Q: How does a nanobody grip a helical surface where nonpolar leucines and alanines lie among charged and polar side chains? That is the problem posed by small ribosomal subunit protein bS20 from Bacillota.

The target sequence is MANTKSAIKRAKTARKRQLRNASYKSAMKTAIKKFEAALAAGDRENLEATYRKAIRLIDKVATKGVIHPNTRDRKKSKLARKLNQALA

The starting nanobody (VHH) is EVQLVESGGGLVQAGGSLGLSCSASGLTSRLLRMGWYRQAPGKQREFVARIHTLLPTEYADTVKGRFTISRDNAKNTVYLQMNSLKPEDTAVYYCSSKELFSAPYWGQGTLVTVSS

Here is the predicted structure of the unmutated complex.
């Protein structure tokens, strides 16, 4: 009984956190896609900016606890490998 | 036309230090990768060190801890500081640069001789 008000607050807080985490993941995925598109198109003008933004958002998403540090490192390594292969 | 010019080569005793530089001219944009390779007599050219705008700096295992690559973007110049030199470091050192999806550009080389 005393926790009905507390239960409503916890549910509201959990929902807000859930939406925020989904937004972070979506922004990260979009940034990765933009880098991959720039790389595939040979778009040197945008390649540096899209790479830096993708790395920044991967790190941010990990800092927010949305992805594990191991997942962060794996995603960053995959992007770096793609860029390195295009430079080979 | 991109041109790479190495300098700083010479004769040095084992245990000594030597600094190489590579000046790029004819550039109209940033280079994504610059690096150093070397070729000893009778051997194939081998990777030494590589610096990127976007990627971590890389070193061959044989030079880690002894060589340091650095870059001055304002001067379009890359440097190789070589410490604790060994006779097996004797080679012609080549500067290289590469843009995305292009063939690499090469310098003429600078000779480094490390005497025992």
């Amino acid at each position: 009984m005393a926790n009905t008000k507390s239960a409503i607050k916890r549910a509201k807080t959990a929902r807000k956190r859930q939406l925020r985490n989904a937004s972070y993941k979506s922004a990260m995925k979009t940034a990765i896609k933009k880098f991959e598109a720039a790389l595939a198109a040979g778009d040197r003008e945008n390649l540096e900016a899209t790479y830096r933004k993708a790395i920044r958002l991967i790190d941010k998403v990990a800092t927010k606890g949305v992805i594990h540090p191991n997942t962060r490192d794996r995603k960053k390594s995959k992007l770096a490998r793609k860029l390195n292969q295009a430079l080979a | 036309e991109v041109q790479l010019v190495e300098s700083g080569g010479g004769l040095v005793q084992a245990g000594g230090s030597l600094g190489l530089s590579c000046s790029a001219s004819g550039l109209t944009s940033r280079l994504l990768r610059m690096g150093w390779y070397r070729q000893a007599p009778g051997k194939q050219r081998e990777f030494v060190a590589r610096i990127h705008t976007l990627l971590p700096t890389e070193y061959a295992d044989t030079v880690k801890g002894r060589f340091t690559i650095s870059r001055d973007n304002a001067k379009n110049t890359v440097y190789l500081q070589m410490n604790s030199l060994k006779p097996e470091d004797t080679a012609v050192y080549y500067c290289s640069s590469k843009e995305l999806f292009s063939a690499p550009y090469w310098g003429q080389g600078t000779l480094v001789t490390v005497s025992s």

A: It has to cover nonpolar surface without stranding polar groups. All structures here are computed, so every effect on binding is a prediction rather than a measurement. Numbering runs sequentially along each chain, not by an antibody scheme. Each round edits the incumbent, the best design so far. At first that is the starting nanobody, which has no reliable modelled placement on the target.

Q: What would you expect L54->E + E99->Y, in the binder's CDR2 and CDR3 loops, to do to binding strength?

A: Probably weaken it. The pair adds a negative charge to one loop and removes one from the other. Neither design docks convincingly, so contacts cannot explain the loss or assign it to either edit.

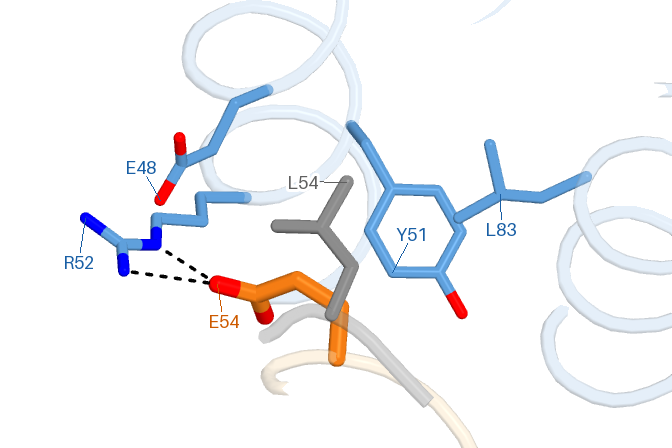
Binder edit L54->E is shown with target E48, Y51, R52 and L83, with the old side chain gray, the new one orange and target residues blue. Dashes in these pictures mark polar contacts in a single prediction; a bond that most other predictions lack is treated as absent in the text.

Q: Does L55->W, in CDR2, reduce affinity?

A: Yes, it is predicted to. Tryptophan is much bulkier than leucine, but with the placement uncertain before and after, no particular clash can be blamed.

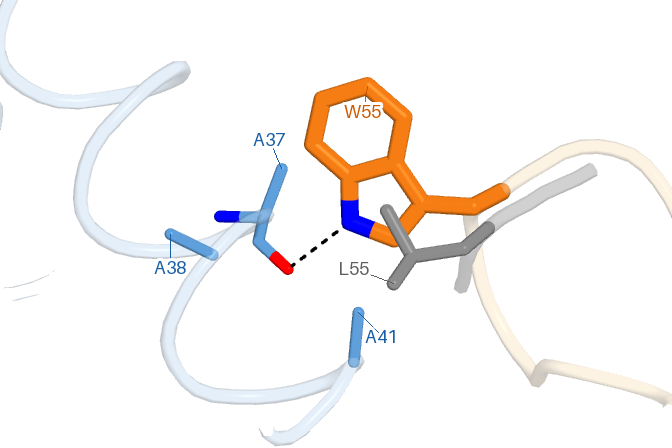
Binder edit L55->W is shown with target A37, A38 and A41, the old binder laid onto the new pose.

Q: Should the R33->N variant, changed in CDR1, bind worse than the incumbent?

A: No, it should bind about the same. A long cation becomes a short neutral amide, and the binder still finds no definite position. The starting design stays.

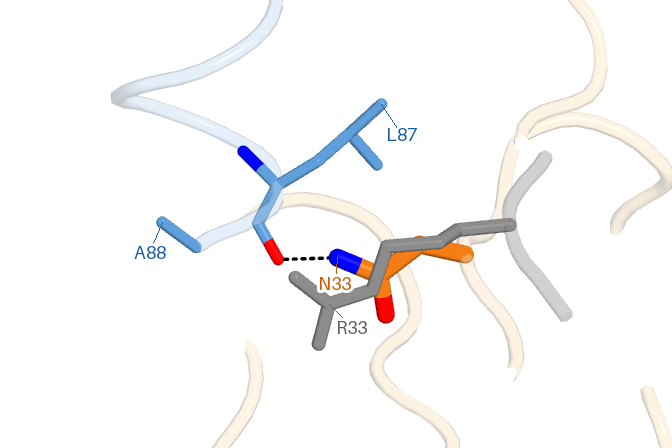
Binder edit R33->N is shown with target L87 and A88.

Q: After F101->H, in CDR3, does the binder hold the target more or less avidly?

A: More avidly, the prediction suggests, and a credible complex now appears. Binder H101 hydrogen-bonds to the backbone of target L39, near the end of a helix. Phenylalanine's ring cannot make that bond, so histidine may help fix the loop in place. This variant becomes the incumbent.

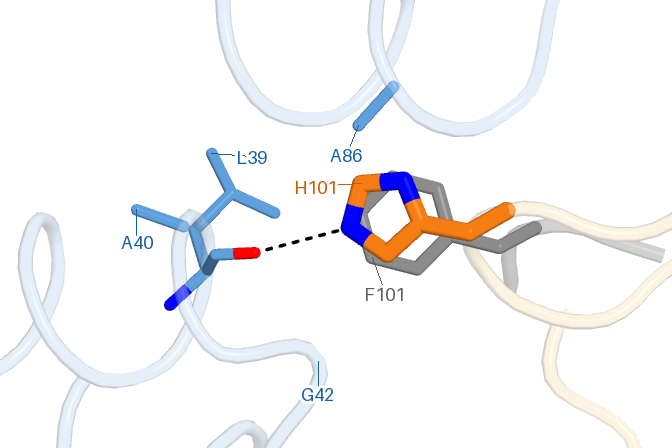
Binder edit F101->H is shown with target L39, A40, G42 and A86.

Q: Tell me what L55->F, in CDR2, does to affinity.

A: It lowers predicted affinity sharply. In the incumbent, binder L55 rests against target A80, L83 and N84 on the last helix; with phenylalanine, the binder loses its defined placement. Tryptophan also fared worse, so this spot probably lacks room for an aromatic ring.

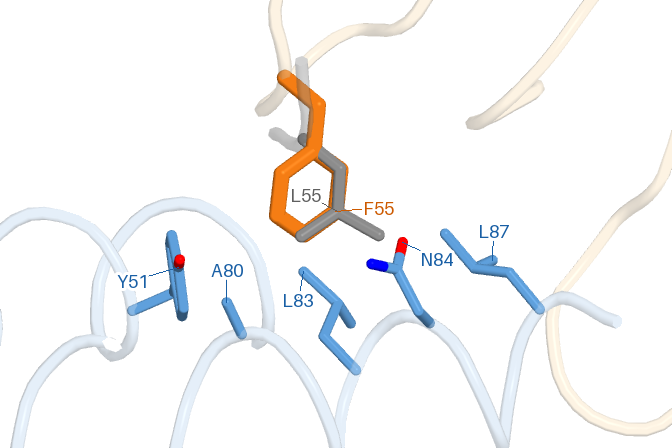
Binder edit L55->F is shown with target Y51, A80, L83, N84 and L87.

Q: What do you expect from K98->L, in CDR3?

A: Probably weaker binding. Binder K98 lies along target L87 and A88, at the chain's end, and the leucine variant has no dependable docking. Leucine may lack the reach or the polar tip that suits this exposed edge.

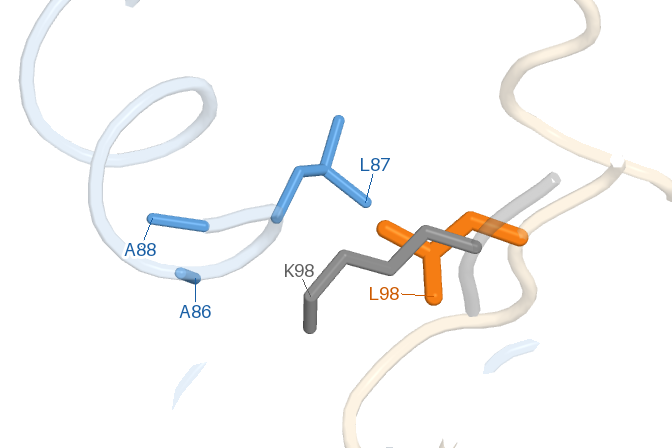
Binder edit K98->L is shown with target A86, L87 and A88.

Q: Does K98->Y reduce affinity?

A: No, predicted affinity stays about level. Tyrosine keeps the contact with target L87 but drops A88. Meanwhile binder R33 shifts its hydrogen bond from the L87 backbone to target N84, binder H52 settles against L87, and binder L100 trades target L39 for R44. A positive charge thus seems dispensable at 98, while length and a polar tip may matter. The incumbent keeps lysine.

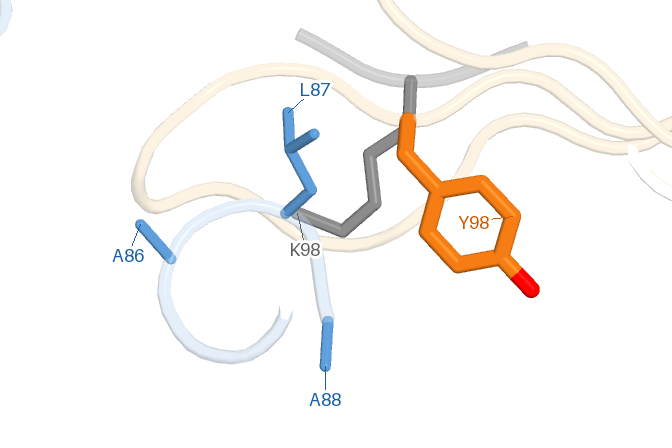
Binder edit K98->Y is shown with target A86, L87 and A88.

Q: Should the L54->Y variant, in CDR2, bind worse than the incumbent?

A: Yes, it is expected to bind far worse. Binder L54 nestles among target E48, Y51, R52 and L83, where even the charged residues offer hydrocarbon stems to lean on. With tyrosine, no trustworthy complex forms, perhaps because a rigid ring cannot follow that contour.

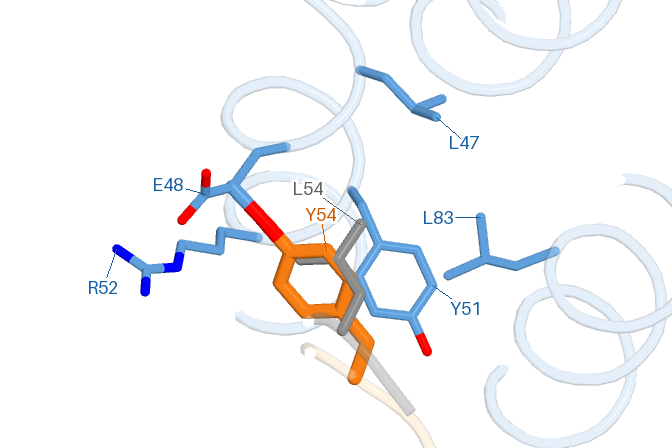
Binder edit L54->Y is shown with target L47, E48, Y51, R52 and L83.

Q: After L31->I + H52->I, in CDR1 and CDR2, is binding more or less avid?

A: More avid, by prediction. Binder L31 had no lasting hold on the target, whereas I31 meets target L47, E48 and L83. Binder H52 only grazed target N84 and L87, and I52 sits firmly against both. Branched hydrocarbons plausibly suit this leucine-rich surface, though neither edit can take the credit alone.

Elsewhere, binder R50 reaches target A88, binder E58 hydrogen-bonds to target N84, and the backbone of binder L100 bonds to target R44. Binder L32 loses its contact with L87, R33 its bond to that backbone, and L54 its contact with E48. Both edits carry forward.

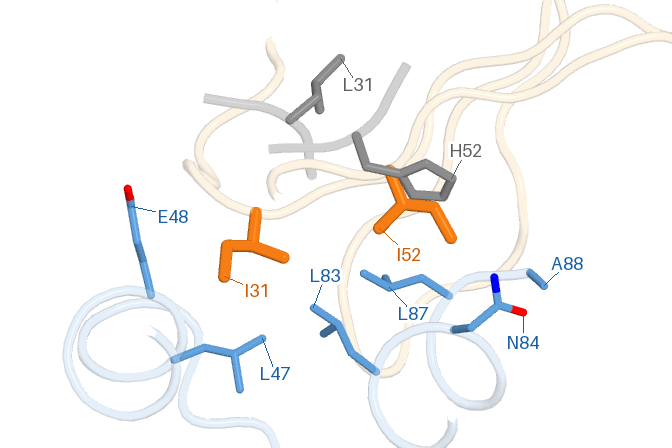
Binder edits L31->I + H52->I are shown with target L47, E48, L83, N84, L87 and A88.

Q: Tell me what R30->S + I52->K, in CDR1 and CDR2, does to affinity.

A: It causes a large predicted drop. Binder R30 only brushed target E48, and S30 touches target R44 instead. Binder K52 still contacts target L87 and now hydrogen-bonds to N84. But binder I31 comes away from target L47, E48 and L83, while binder L32, R33 and L54 recover their earlier contacts. Uncovering that patch may cost more than these gains repay, though either edit could be responsible.

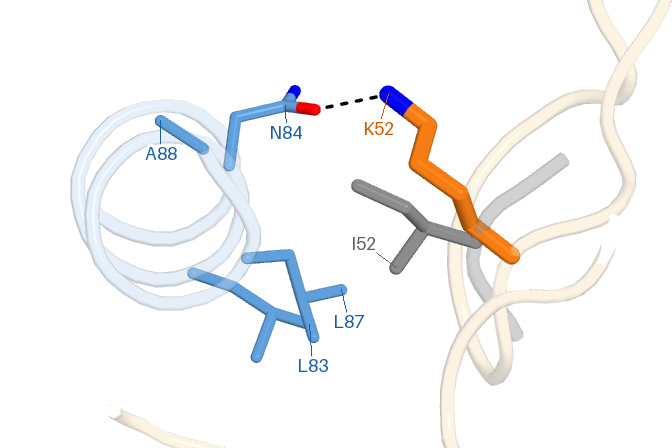
Binder edit I52->K is shown with target L83, N84, L87 and A88.

Q: What would you expect R33->H + L54->I, in CDR1 and CDR2, to do to binding?

A: Probably weaken it greatly. Binder R33 lay against target L87, and binder L54 against target Y51 and R52; the variant cannot be placed with any assurance. Isoleucine branches closer to the backbone than leucine and may fit poorly, but histidine could also be the cause.

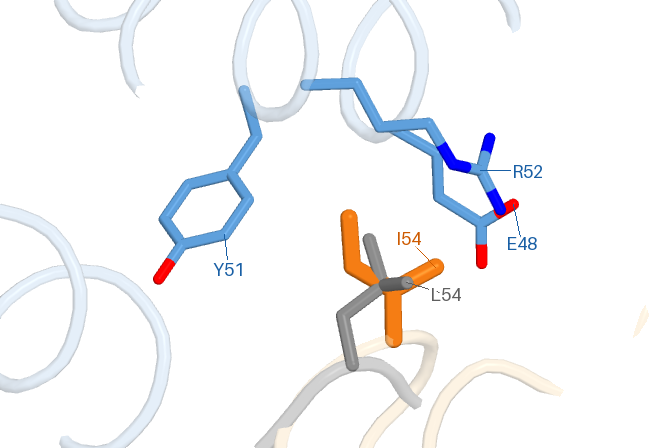
Binder edit L54->I is shown with target E48, Y51 and R52.

Q: Does A103->P, in CDR3, reduce affinity?

A: No, the prediction is essentially unchanged. Neither residue keeps in touch with the target, and the loop apparently tolerates proline's stiffer backbone. Alanine stays.

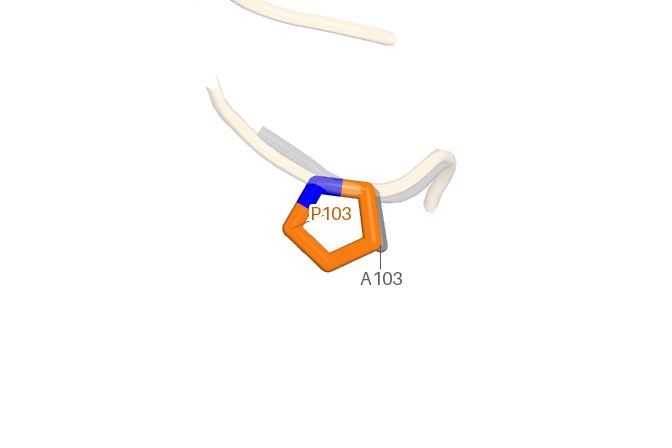
Binder edit A103->P is shown with no target residue near enough to draw.

Q: Should the I31->V variant, in CDR1, bind worse than the incumbent?

A: No, it should bind better. Valine is a carbon smaller yet still meets target L47, E48 and L83. Binder L54 now also reaches E48 and L83, and the hydrogen bond from binder H101 to the target L39 backbone, absent in the incumbent, returns. The smaller side chain may let the other loops seat more closely. V31 is carried forward.

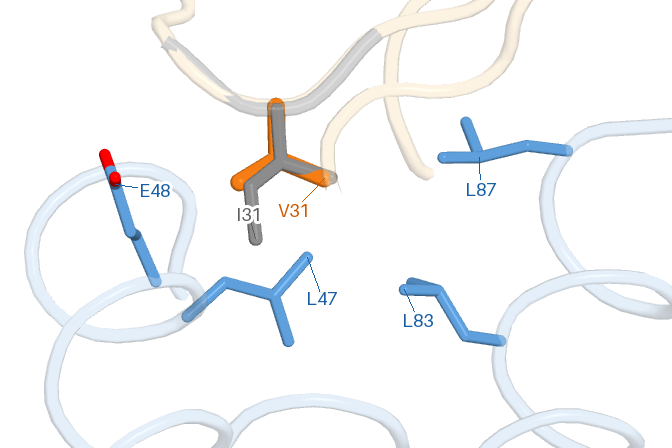
Binder edit I31->V is shown with target L47, E48, L83 and L87.

Q: After L55->I, in CDR2, is binding more or less avid?

A: Less avid, the prediction indicates. Isoleucine retains target A80 and N84 but loses L83, which leucine reached. The two are isomers, so shape is the likely issue: leucine seems to extend far enough without the bulk of phenylalanine or tryptophan.

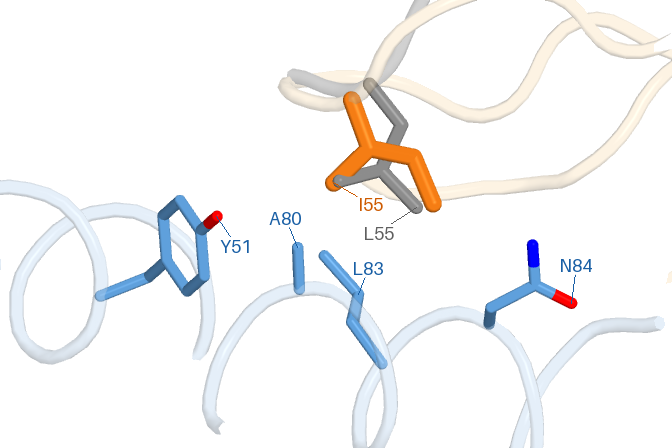
Binder edit L55->I is shown with target Y51, A80, L83 and N84.

Q: Tell me what L54->R + L100->I, in CDR2 and CDR3, does to affinity.

A: It lowers it in the prediction. Binder R54 forms a salt bridge with target E48 and still touches Y51 and R52, but gives up L83 and brings its positive charge close to that of R52. Binder I100 keeps target G42, L47 and the backbone bond to R44, exchanging L39 for contacts with R44 and L87.

Binder T28 and S29 also engage R44, and binder H101 bonds to the target A40 backbone. Charge repulsion and the lost leucine contacts may outweigh these additions, but the two edits cannot be judged separately.

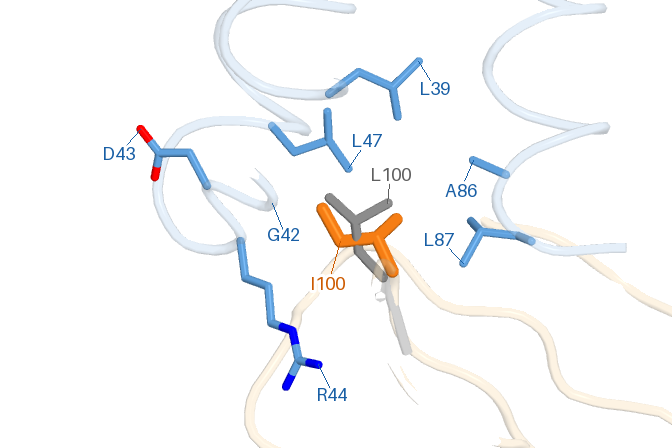
Binder edit L100->I is shown with target L39, G42, D43, R44, L47, A86 and L87.

Q: What do you expect R33->M, in CDR1, to do to binding strength?

A: Probably strengthen it. Binder R33 leaned on target L87 and hydrogen-bonded to the A88 backbone; methionine keeps only the L87 contact. The contacts alone do not explain the gain, but methionine may cover the leucine without the cost of partly burying a charge. Asparagine, also neutral but short and polar, brought no benefit in the starting design. M33 joins the incumbent.

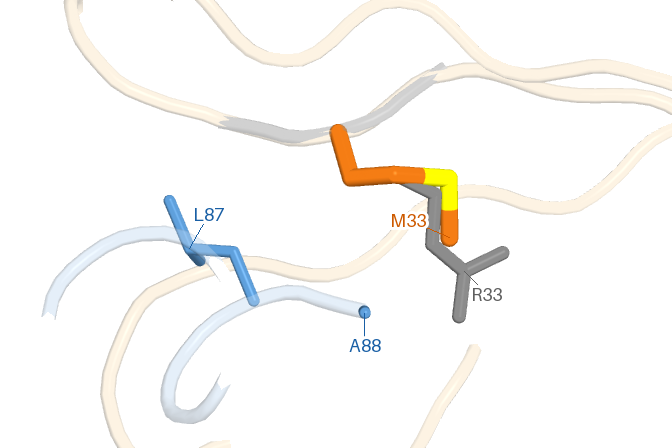
Binder edit R33->M is shown with target L87 and A88.

Q: Does S29->K, in CDR1, reduce affinity?

A: Yes, it is predicted to. Binder S29 only skimmed target R44, while lysine lies against it and forms a salt bridge with target E45. Binder R30 and L32 also engage R44, and L32 reaches target L87, but binder V31 leaves target L47, E48 and L83. The loop appears to trade a valuable nonpolar fit for less useful contacts.

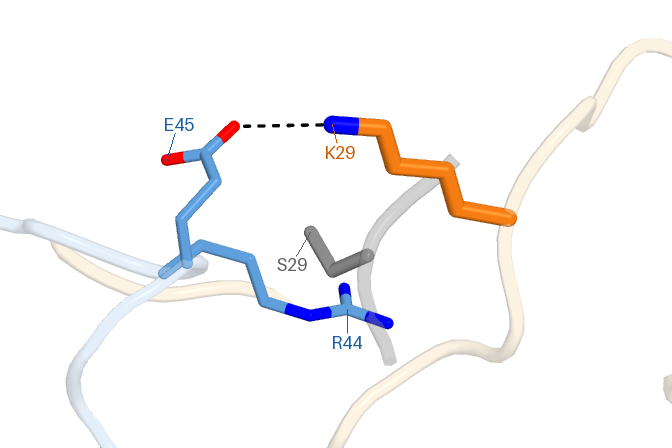
Binder edit S29->K is shown with target R44 and E45, the old binder laid onto the new pose.

Q: Should the E58->I variant, in CDR2, bind worse than the incumbent?

A: Yes, far worse in the prediction. Binder E58 hydrogen-bonds to target N84, which isoleucine cannot do and only grazes. CDR1 shifts as well: binder S29 and R30 bond to target R44 and L32 meets L87, while V31 loses L47, E48 and L83. The E58 bond may therefore help align the whole binder.

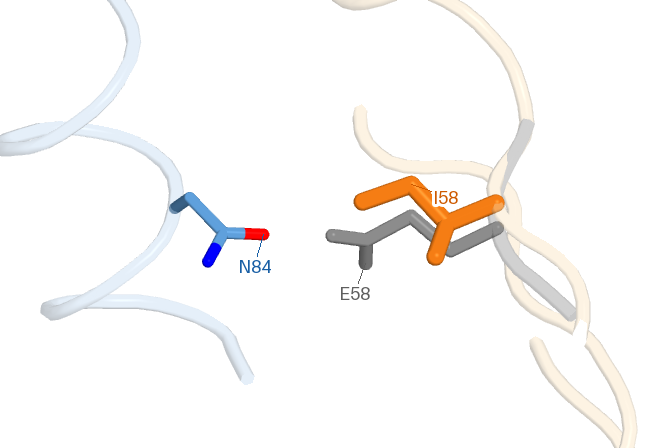
Binder edit E58->I is shown with target N84.

Q: After V31->F, in CDR1, is binding more or less avid?

A: Less avid, the prediction suggests. Phenylalanine keeps none of valine's hold on target L47, E48 and L83. Binder R30 and L32 move onto target R44, and L32 onto L87, while binder L100 loses L39, L47 and its backbone bond to R44. Taken with leucine and isoleucine, this suggests that position 31 needs a compact side chain branched near the backbone.

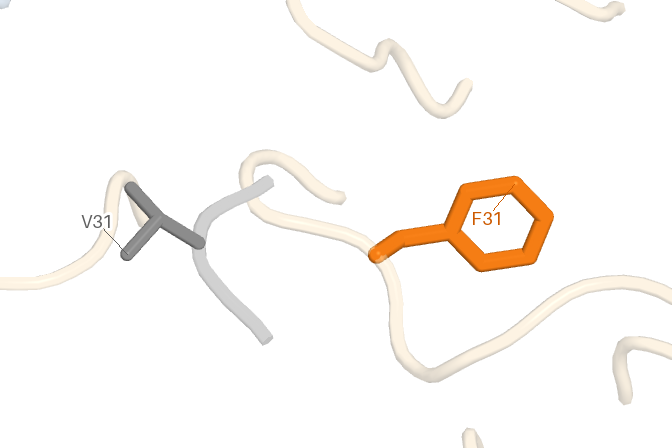
Binder edit V31->F is shown with the old binder laid onto the new pose and no target residue near enough to draw.

Q: Which design is best overall?

A: The one carrying L31->V + R33->M + H52->I + F101->H. It is predicted to bind far better than the start, with a confidently modelled interface.

Its sequence is EVQLVESGGGLVQAGGSLGLSCSASGLTSRVLMMGWYRQAPGKQREFVARIITLLPTEYADTVKGRFTISRDNAKNTVYLQMNSLKPEDTAVYYCSSKELHSAPYWGQGTLVTVSS

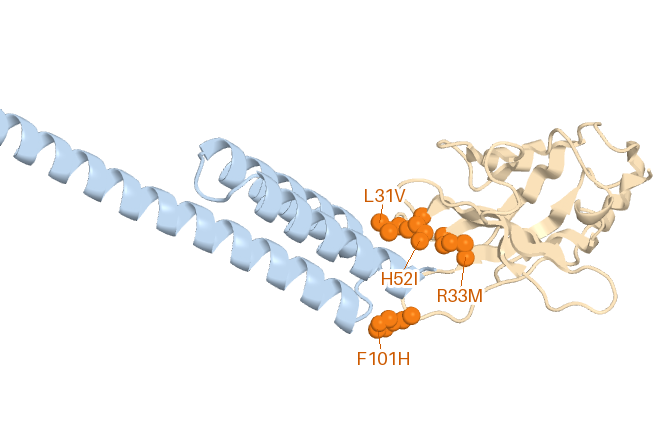
The whole final complex is shown with the target pale blue, the binder pale orange and the side chains that differ from the start as orange spheres.

Q: What does this target want from a binder?

A: The predictions favor closely fitted, non-aromatic hydrophobic side chains over its leucines. Binder V31 supplies a small branched group for target L47, E48 and L83. Binder L54 fits target E48, Y51, R52 and L83, and L55 fits A80, L83 and N84; every variant replacing either leucine fared worse. Binder M33 and I52 cover target L87, while L100 lies against L39, G42 and L47.

Around that core, the predictions favor well-placed polar partners: binder H101 for the target L39 backbone, E58 for target N84, and the L100 backbone for target R44. Binder K98 bonds to the target A86 backbone, though tyrosine did about as well at 98. The final model also has salt bridges from binder R30 to target E48 and from binder E99 to target R44, neither tested alone.

The predictions argue against aromatic bulk at binder positions 31, 54 and 55, leucine at 98, and removing the hydrogen-bonding group at 58. They also disfavor new salt bridges or hydrogen bonds that come at the price of uncovering target L47 and L83.